# Editing a minibinder against an Aeromonas WbqC family protein

The target, a WbqC family protein from Aeromonas: MESKISLSIHQPAYIPWLGYFDRIDKSDIFIFLDTVQFEKNSYTNRNKIKGPNGPHWLTIPTKQKGHLQKTLSNIEVDNSINWRKKHLKSIYNDYHLCAGFDHKYSKLETLYSDHDSPYLAELCFTQLCFWLTELKITTKIVRSSSLQTNFVKSDLILELCKLFNATDYISGPMGKNYLNDADFIESNINIQYHTYNPTPYPQLFGQFIPCMGVVDYWFNKS

The starting binder, 64 residues long: DDDDEDLSEEQKELHDLMKKFLFRQQVIVPPDLNKNSPKQVMDFFEKPLDPDVMKEFEKFAKEF

This is the structural model for those sequences.
Amino acid sequence: MESKISLSIHQPAYIPWLGYFDRIDKSDIFIFLDTVQFEKNSYTNRNKIKGPNGPHWLTIPTKQKGHLQKTLSNIEVDNSINWRKKHLKSIYNDYHLCAGFDHKYSKLETLYSDHDSPYLAELCFTQLCFWLTELKITTKIVRSSSLQTNFVKSDLILELCKLFNATDYISGPMGKNYLNDADFIESNINIQYHTYNPTPYPQLFGQFIPCMGVVDYWFNKS
Amino acid sequence: DDDDEDLSEEQKELHDLMKKFLFRQQVIVPPDLNKNSPKQVMDFFEKPLDPDVMKEFEKFAKEF
Repeated sequence: MESKISLSIHQPAYIPWLGYFDRIDKSDIFIFLDTVQFEKNSYTNRNKIKGPNGPHWLTIPTKQKGHLQKTLSNIEVDNSINWRKKHLKSIYNDYHLCAGFDHKYSKLETLYSDHDSPYLAELCFTQLCFWLTELKITTKIVRSSSLQTNFVKSDLILELCKLFNATDYISGPMGKNYLNDADFIESNINIQYHTYNPTPYPQLFGQFIPCMGVVDYWFNKS
Repeated sequence: DDDDEDLSEEQKELHDLMKKFLFRQQVIVPPDLNKNSPKQVMDFFEKPLDPDVMKEFEKFAKEF
């Protein structure tokens, strides 16, 4: 009986939603895809947290010159803006009433102070490792920037699956429109379609709002 | 012709929502799609959206 090796892939994200981690947790191997183009106003450099007036964005400022033709691994954070202090203050204001806040907050202060690189992808990766530890997720993480590939779209995903001898690719529902099923079948790779259905957890400030950044879950869980 | 005209505010909002959805779906969108209308984004996939995809998009849209 042949062993199953499941693989998932995603580009970097800042304080990602729990669905990001659920897919990683269900995988043997996760590809941190830092070699694709940066998308402004998406989730790579920003996400939402829940305050007294509802959800609001935390956005890491980036240097914008030439970004349309740069891979994520080459995008720089704009540290002329003290965004770390602003984000930490927002997190304090929104979550300081949570049980065990002081201990968790000191971990974030350390996390936000310990990064030497000016690159957005390095920041996202360092923080991803922190979140994986906090969520007790032990999936093997590989960065696409450590690999060499010239493929795009469905072919990129297939090539990465072949490179790691994956028997299963864990896809979101859009894979039904995006992936070339015939190529995966020919390569003996099963596509498993994954959805994440948020399970409500306690939140400050009114009714549960799903799909906030991971910080919201982390502070509100017991 | 429609490809070159300014998008309405509603079309800009829909386009932005679609890009965020595709991000969560692991779709690697080429850079030139950032200038496209919602219709041109849909044409990129070359076939009608699967009903399950539409359900996921509707769930996603409720966050906004």

The binder's first helix lies against target H10, Y43 and W57. The following loop reaches target L33, L156 and Y178, while the second and third helices gather around target M174 and N177. All structures here, and all verdicts on whether an edit helps or hurts binding, come from computation rather than measurement.

Each step is applied to the working design, the best so far, and compared with it.

## Step 1: Q25->M and E63->Y

Q25, in the binder's first helix, rests on target M174 and hydrogen-bonds to its backbone. E63, in the third helix, only grazes target C211. Predicted affinity decreases sharply with the pair. The variant cannot be placed reliably, so its contacts offer no explanation and neither edit can be singled out.

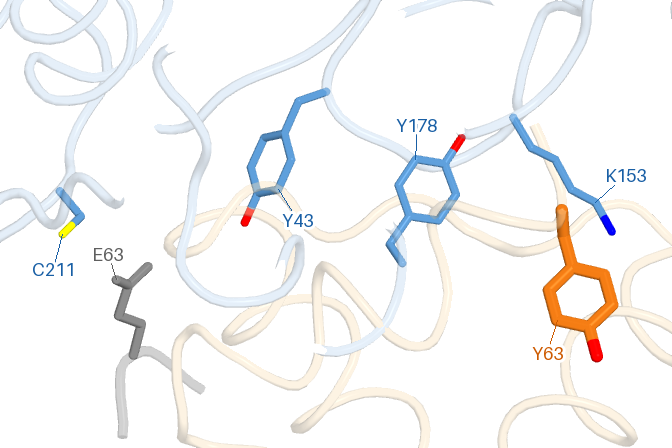
E63->Y laid onto the earlier pose with target Y43, K153, Y178 and C211; the old side chain is gray, the new one orange and target residues blue. Only one of the repeated predictions is pictured each time, with dashes for its possible hydrogen bonds; the discussion ignores those that don't recur across predictions.

## Step 2: K20->M

Binder K20, in the first helix, lies against target Y43 and W57 and hydrogen-bonds to the N41 backbone. The variant scores above the start and becomes the working design. Methionine gives up that bond, keeps both aromatic contacts and adds target S42. An uncharged, flexible side chain probably suits these rings better.

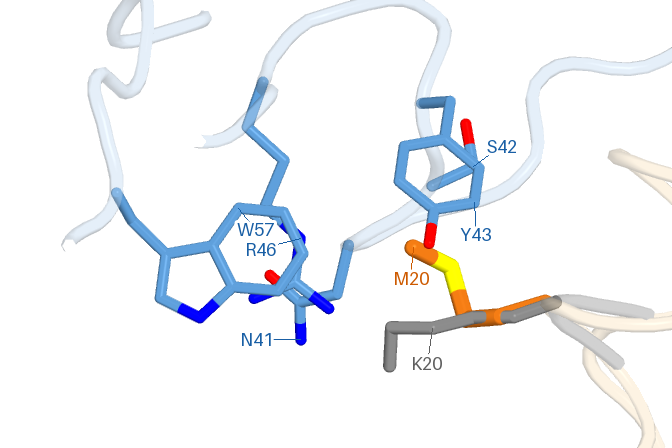
K20->M among target N41, S42, Y43, R46 and W57.

## Step 3: F60->N

From the binder's third helix, F60 also leans on target Y43. Predicted affinity decreases, so F60 stays. Asparagine finds no lasting target contact, and is likely too short and polar to replace the packing between two rings.

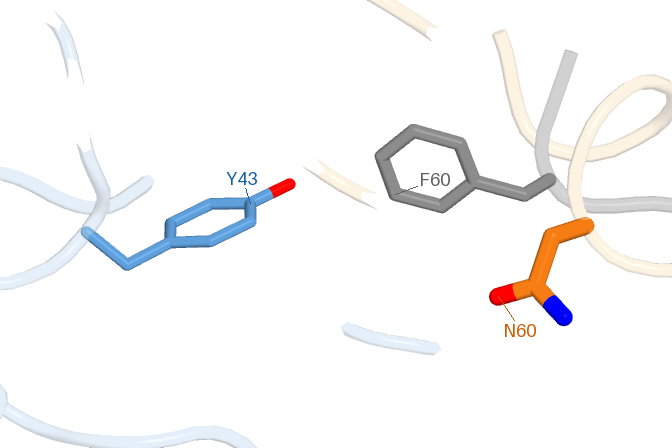
F60->N beside target Y43.

## Step 4: P48->H

Binder P48, in the second helix, hydrogen-bonds to target N177 through its backbone. Predicted affinity increases, and the edit is carried forward. Histidine keeps that bond, adds another to the N177 backbone, and settles against target N177 and Y178. The gain plausibly comes from a ring that can both pack and hydrogen-bond.

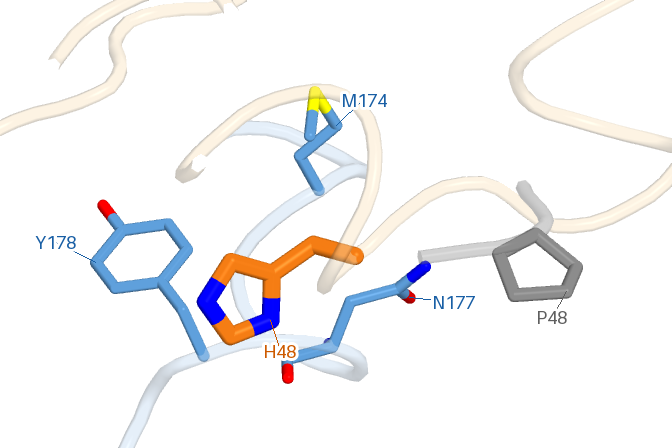
P48->H with target M174, N177 and Y178, the old binder laid onto the new pose.

## Step 5: E63->Y

Binder E63 now just brushes target K48 and C211. Tyrosine scores below the working design and is dropped. It packs against target P198, P210 and C211, but the pose shifts, and binder D16 and K19 lose hydrogen bonds to target N41 and K40. The new packing may not repay that disturbance.

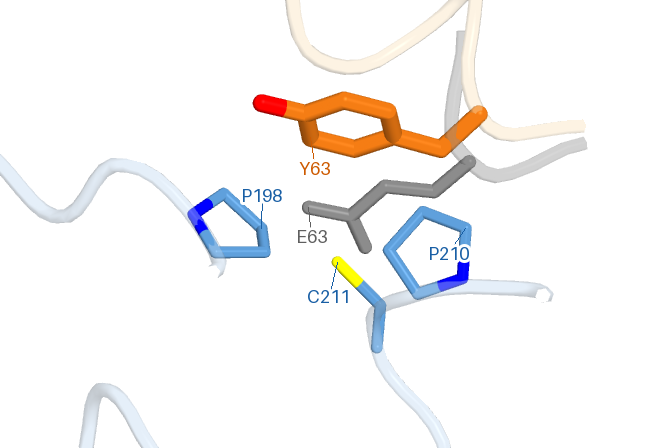
E63->Y with target P198, P210 and C211, the old binder laid onto the new pose.

## Step 6: V27->F and N36->S

Both sit in the loop after the binder's first helix. V27 touches target M174 and Y178, while N36 hydrogen-bonds to the backbone of target F38 and K40 and contacts L68. The result is a large decrease in predicted affinity, and neither edit is kept.

F27 retains only target Y178, and S36 loses the backbone bonds, merely skimming target E39. Too much bulk at 27 or too little reach at 36 could be responsible.

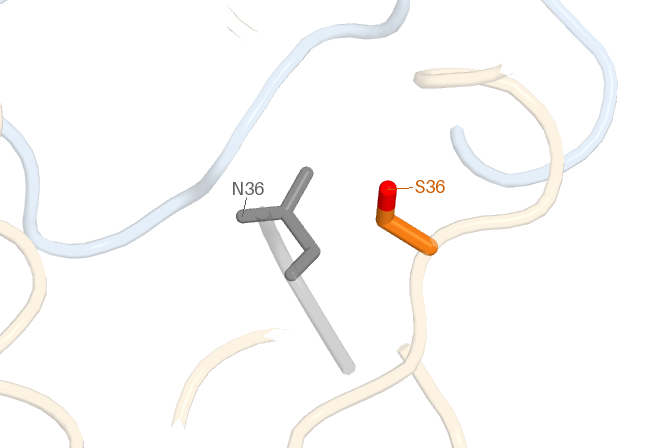
N36->S, the old binder laid onto the new pose, with no target residue near enough to draw.

## Step 7: N34->L

In the same binder loop, N34 hydrogen-bonds to target Q37. Predicted affinity decreases, so asparagine remains. Leucine's side chain cannot form that bond and hardly reaches target E39, suggesting that a polar residue fits this spot better.

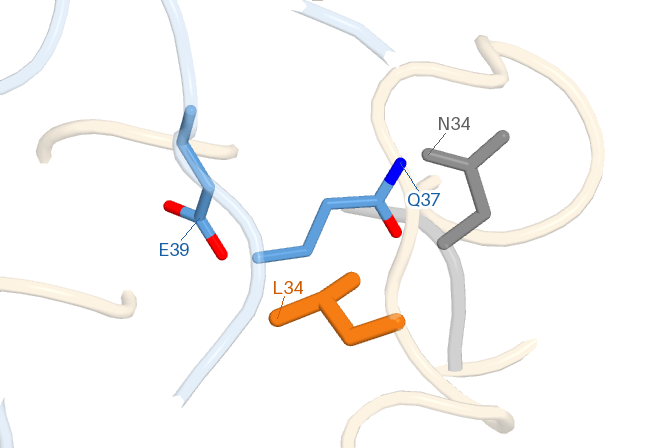
N34->L near target Q37 and E39.

## Step 8: K35->F and F64->Q

Binder loop residue K35 forms a salt bridge with target E39 and a hydrogen bond with Q11. The binder's last residue, F64, lies on target K48 and W57. Together the edits score above the working design, and both are kept.

F35 packs against target E39 and bonds through its backbone to Q37, while Q64 hydrogen-bonds to target K48. Binder K19 and V29 gain backbone bonds to target S42 and Q11. These contacts may outweigh the lost salt bridge, though the credit belongs to the pair.

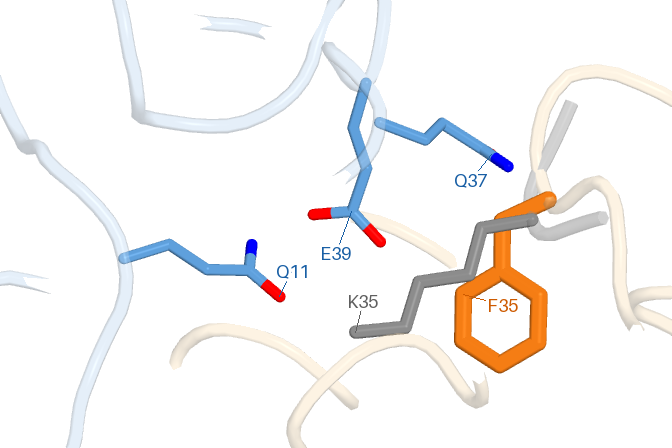
K35->F with target Q11, Q37 and E39.

## Step 9: D1->I

D1, at the binder's N-terminus, makes only glancing contact with target L68. Predicted affinity is essentially unchanged, and the edit is not adopted. Isoleucine has no stable partner on the target, as might be expected of a loose chain end.

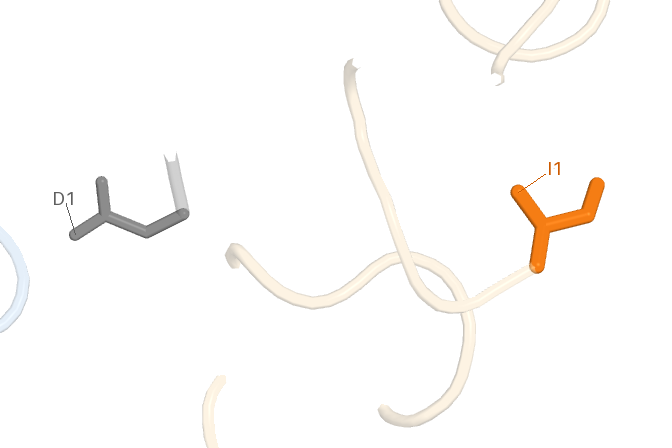
D1->I, the old binder laid onto the new pose, with no target residue in drawing range.

## Step 10: K19->H and V27->L

Binder K19, in the first helix, hydrogen-bonds to the target's K40 backbone and to S42. V27 rests on target M174 and Y178. This variant scores far below the working design and is discarded.

H19 keeps the bond to target K40 and gains E39 but loses S42. L27 adds a backbone bond to target Q11 and holds Y178 but, like phenylalanine, loses M174. Either loss could contribute.

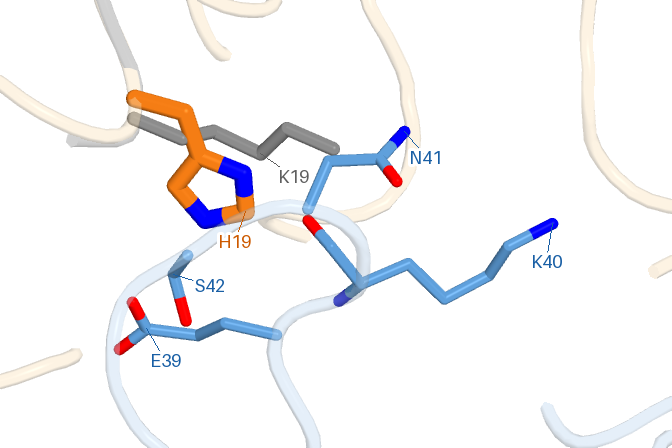
K19->H beside target E39, K40, N41 and S42.

## Step 11: V29->A

Binder loop residue V29 touches target E39 and bonds through its backbone to Q11. Alanine scores about level, and valine stays. The bond disappears and contact with E39 fades, while binder D16 regains its bond to target N41. Valine's contacts appear dispensable or easily offset.

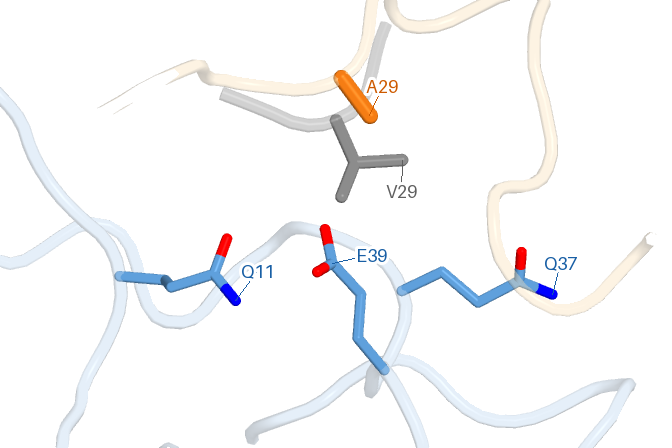
V29->A with target Q11, Q37 and E39.

## Step 12: V27->L and F35->H

In the binder loop, V27 contacts target M174 and Y178, and F35 contacts target Q37 and E39. Predicted affinity decreases, leaving the working design as it is.

H35 preserves its predecessor's contacts and adds a hydrogen bond to target E39, whereas L27 again loses target M174. That recurring loss suggests valine fits best, although position 27 has not been edited alone.

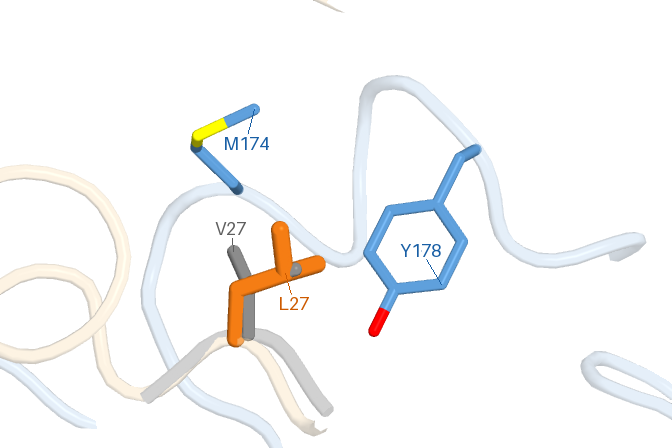
V27->L with target M174 and Y178.

## Step 13: Q26->S

Just past the binder's first helix, Q26 packs against target H10 and R23 and hydrogen-bonds to R23 and H194. Predicted affinity holds about steady, and Q26 is retained. Serine keeps only the bond to target R23, so a small polar group may be enough.

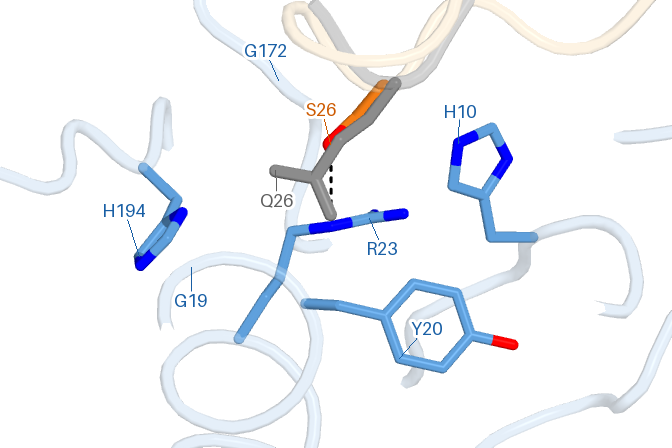
Q26->S among target H10, G19, Y20, R23, G172 and H194.

## Step 14: N34->L

In the current working design, binder N34 only skims target Q37 and L68. Leucine again scores below asparagine and is set aside. It packs against target Q37, but binder K19 and V29 lose their backbone bonds, and I28 loses target L33. With no steady N34 hydrogen bond to break here, a change in loop shape may better explain both results.

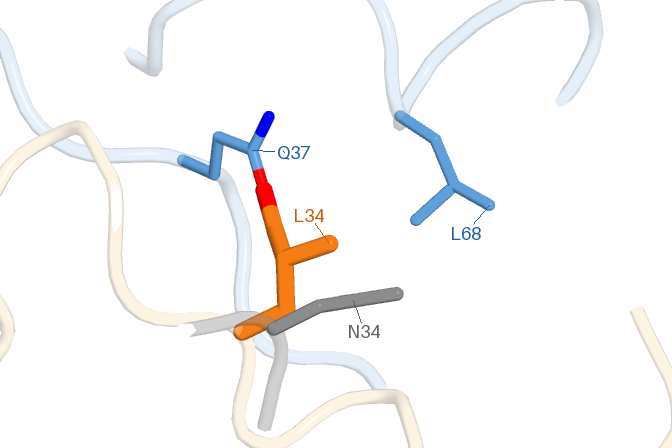
N34->L near target Q37 and L68.

## Step 15: Q25->M

Binder Q25 still lies on target M174, now without its original hydrogen bond. There is no appreciable change in predicted affinity, and the edit is not kept. Methionine touches both target P173 and M174, apparently to little benefit. This hints that step 1's drop involves E63->Y or the combination, though the surrounding design differs.

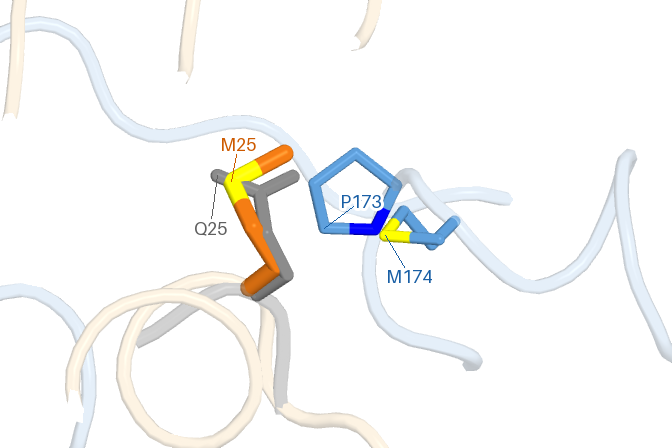
Q25->M with target P173 and M174.

## The best design

The step 8 variant, carrying K20->M, P48->H, K35->F and F64->Q, is the best overall. Its predicted affinity is far above the start's, and its interface is modelled with confidence.

Its sequence: DDDDEDLSEEQKELHDLMKMFLFRQQVIVPPDLNFNSPKQVMDFFEKHLDPDVMKEFEKFAKEQ

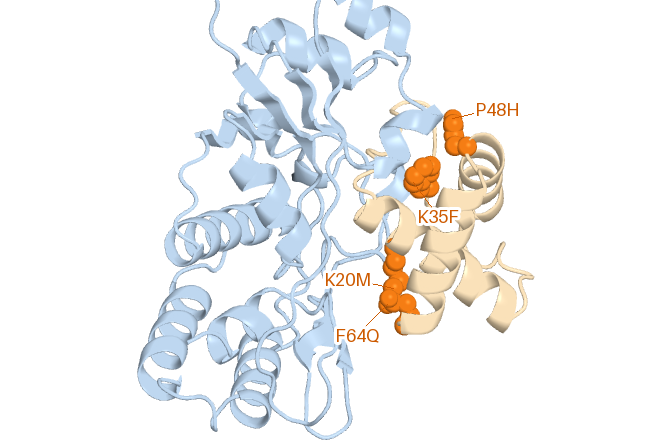
The whole final complex, target pale blue and binder pale orange, with side chains that differ from the start as orange spheres.

## What this target wants

The predictions favor hydrophobic side chains around target Y43 and W57: methionine at binder position 20 and phenylalanine at 60. Beside target N177 and Y178, they favor histidine at 48, able to pack and hydrogen-bond. Binder F35 and Q64 are favored as a pair. Binder F23 and I28 supply further nonpolar packing, but are untested.

Paired edits tentatively support a compact valine at 27 against target M174 and Y178, and binder K19 and N36 for bonding to the backbone around target K40. Binder positions 1, 25, 26 and 29 tolerate the single edits tried. The predictions argue against leucine at 34, tyrosine at 63, a small polar residue at 60 and, less certainly, extra bulk at 27.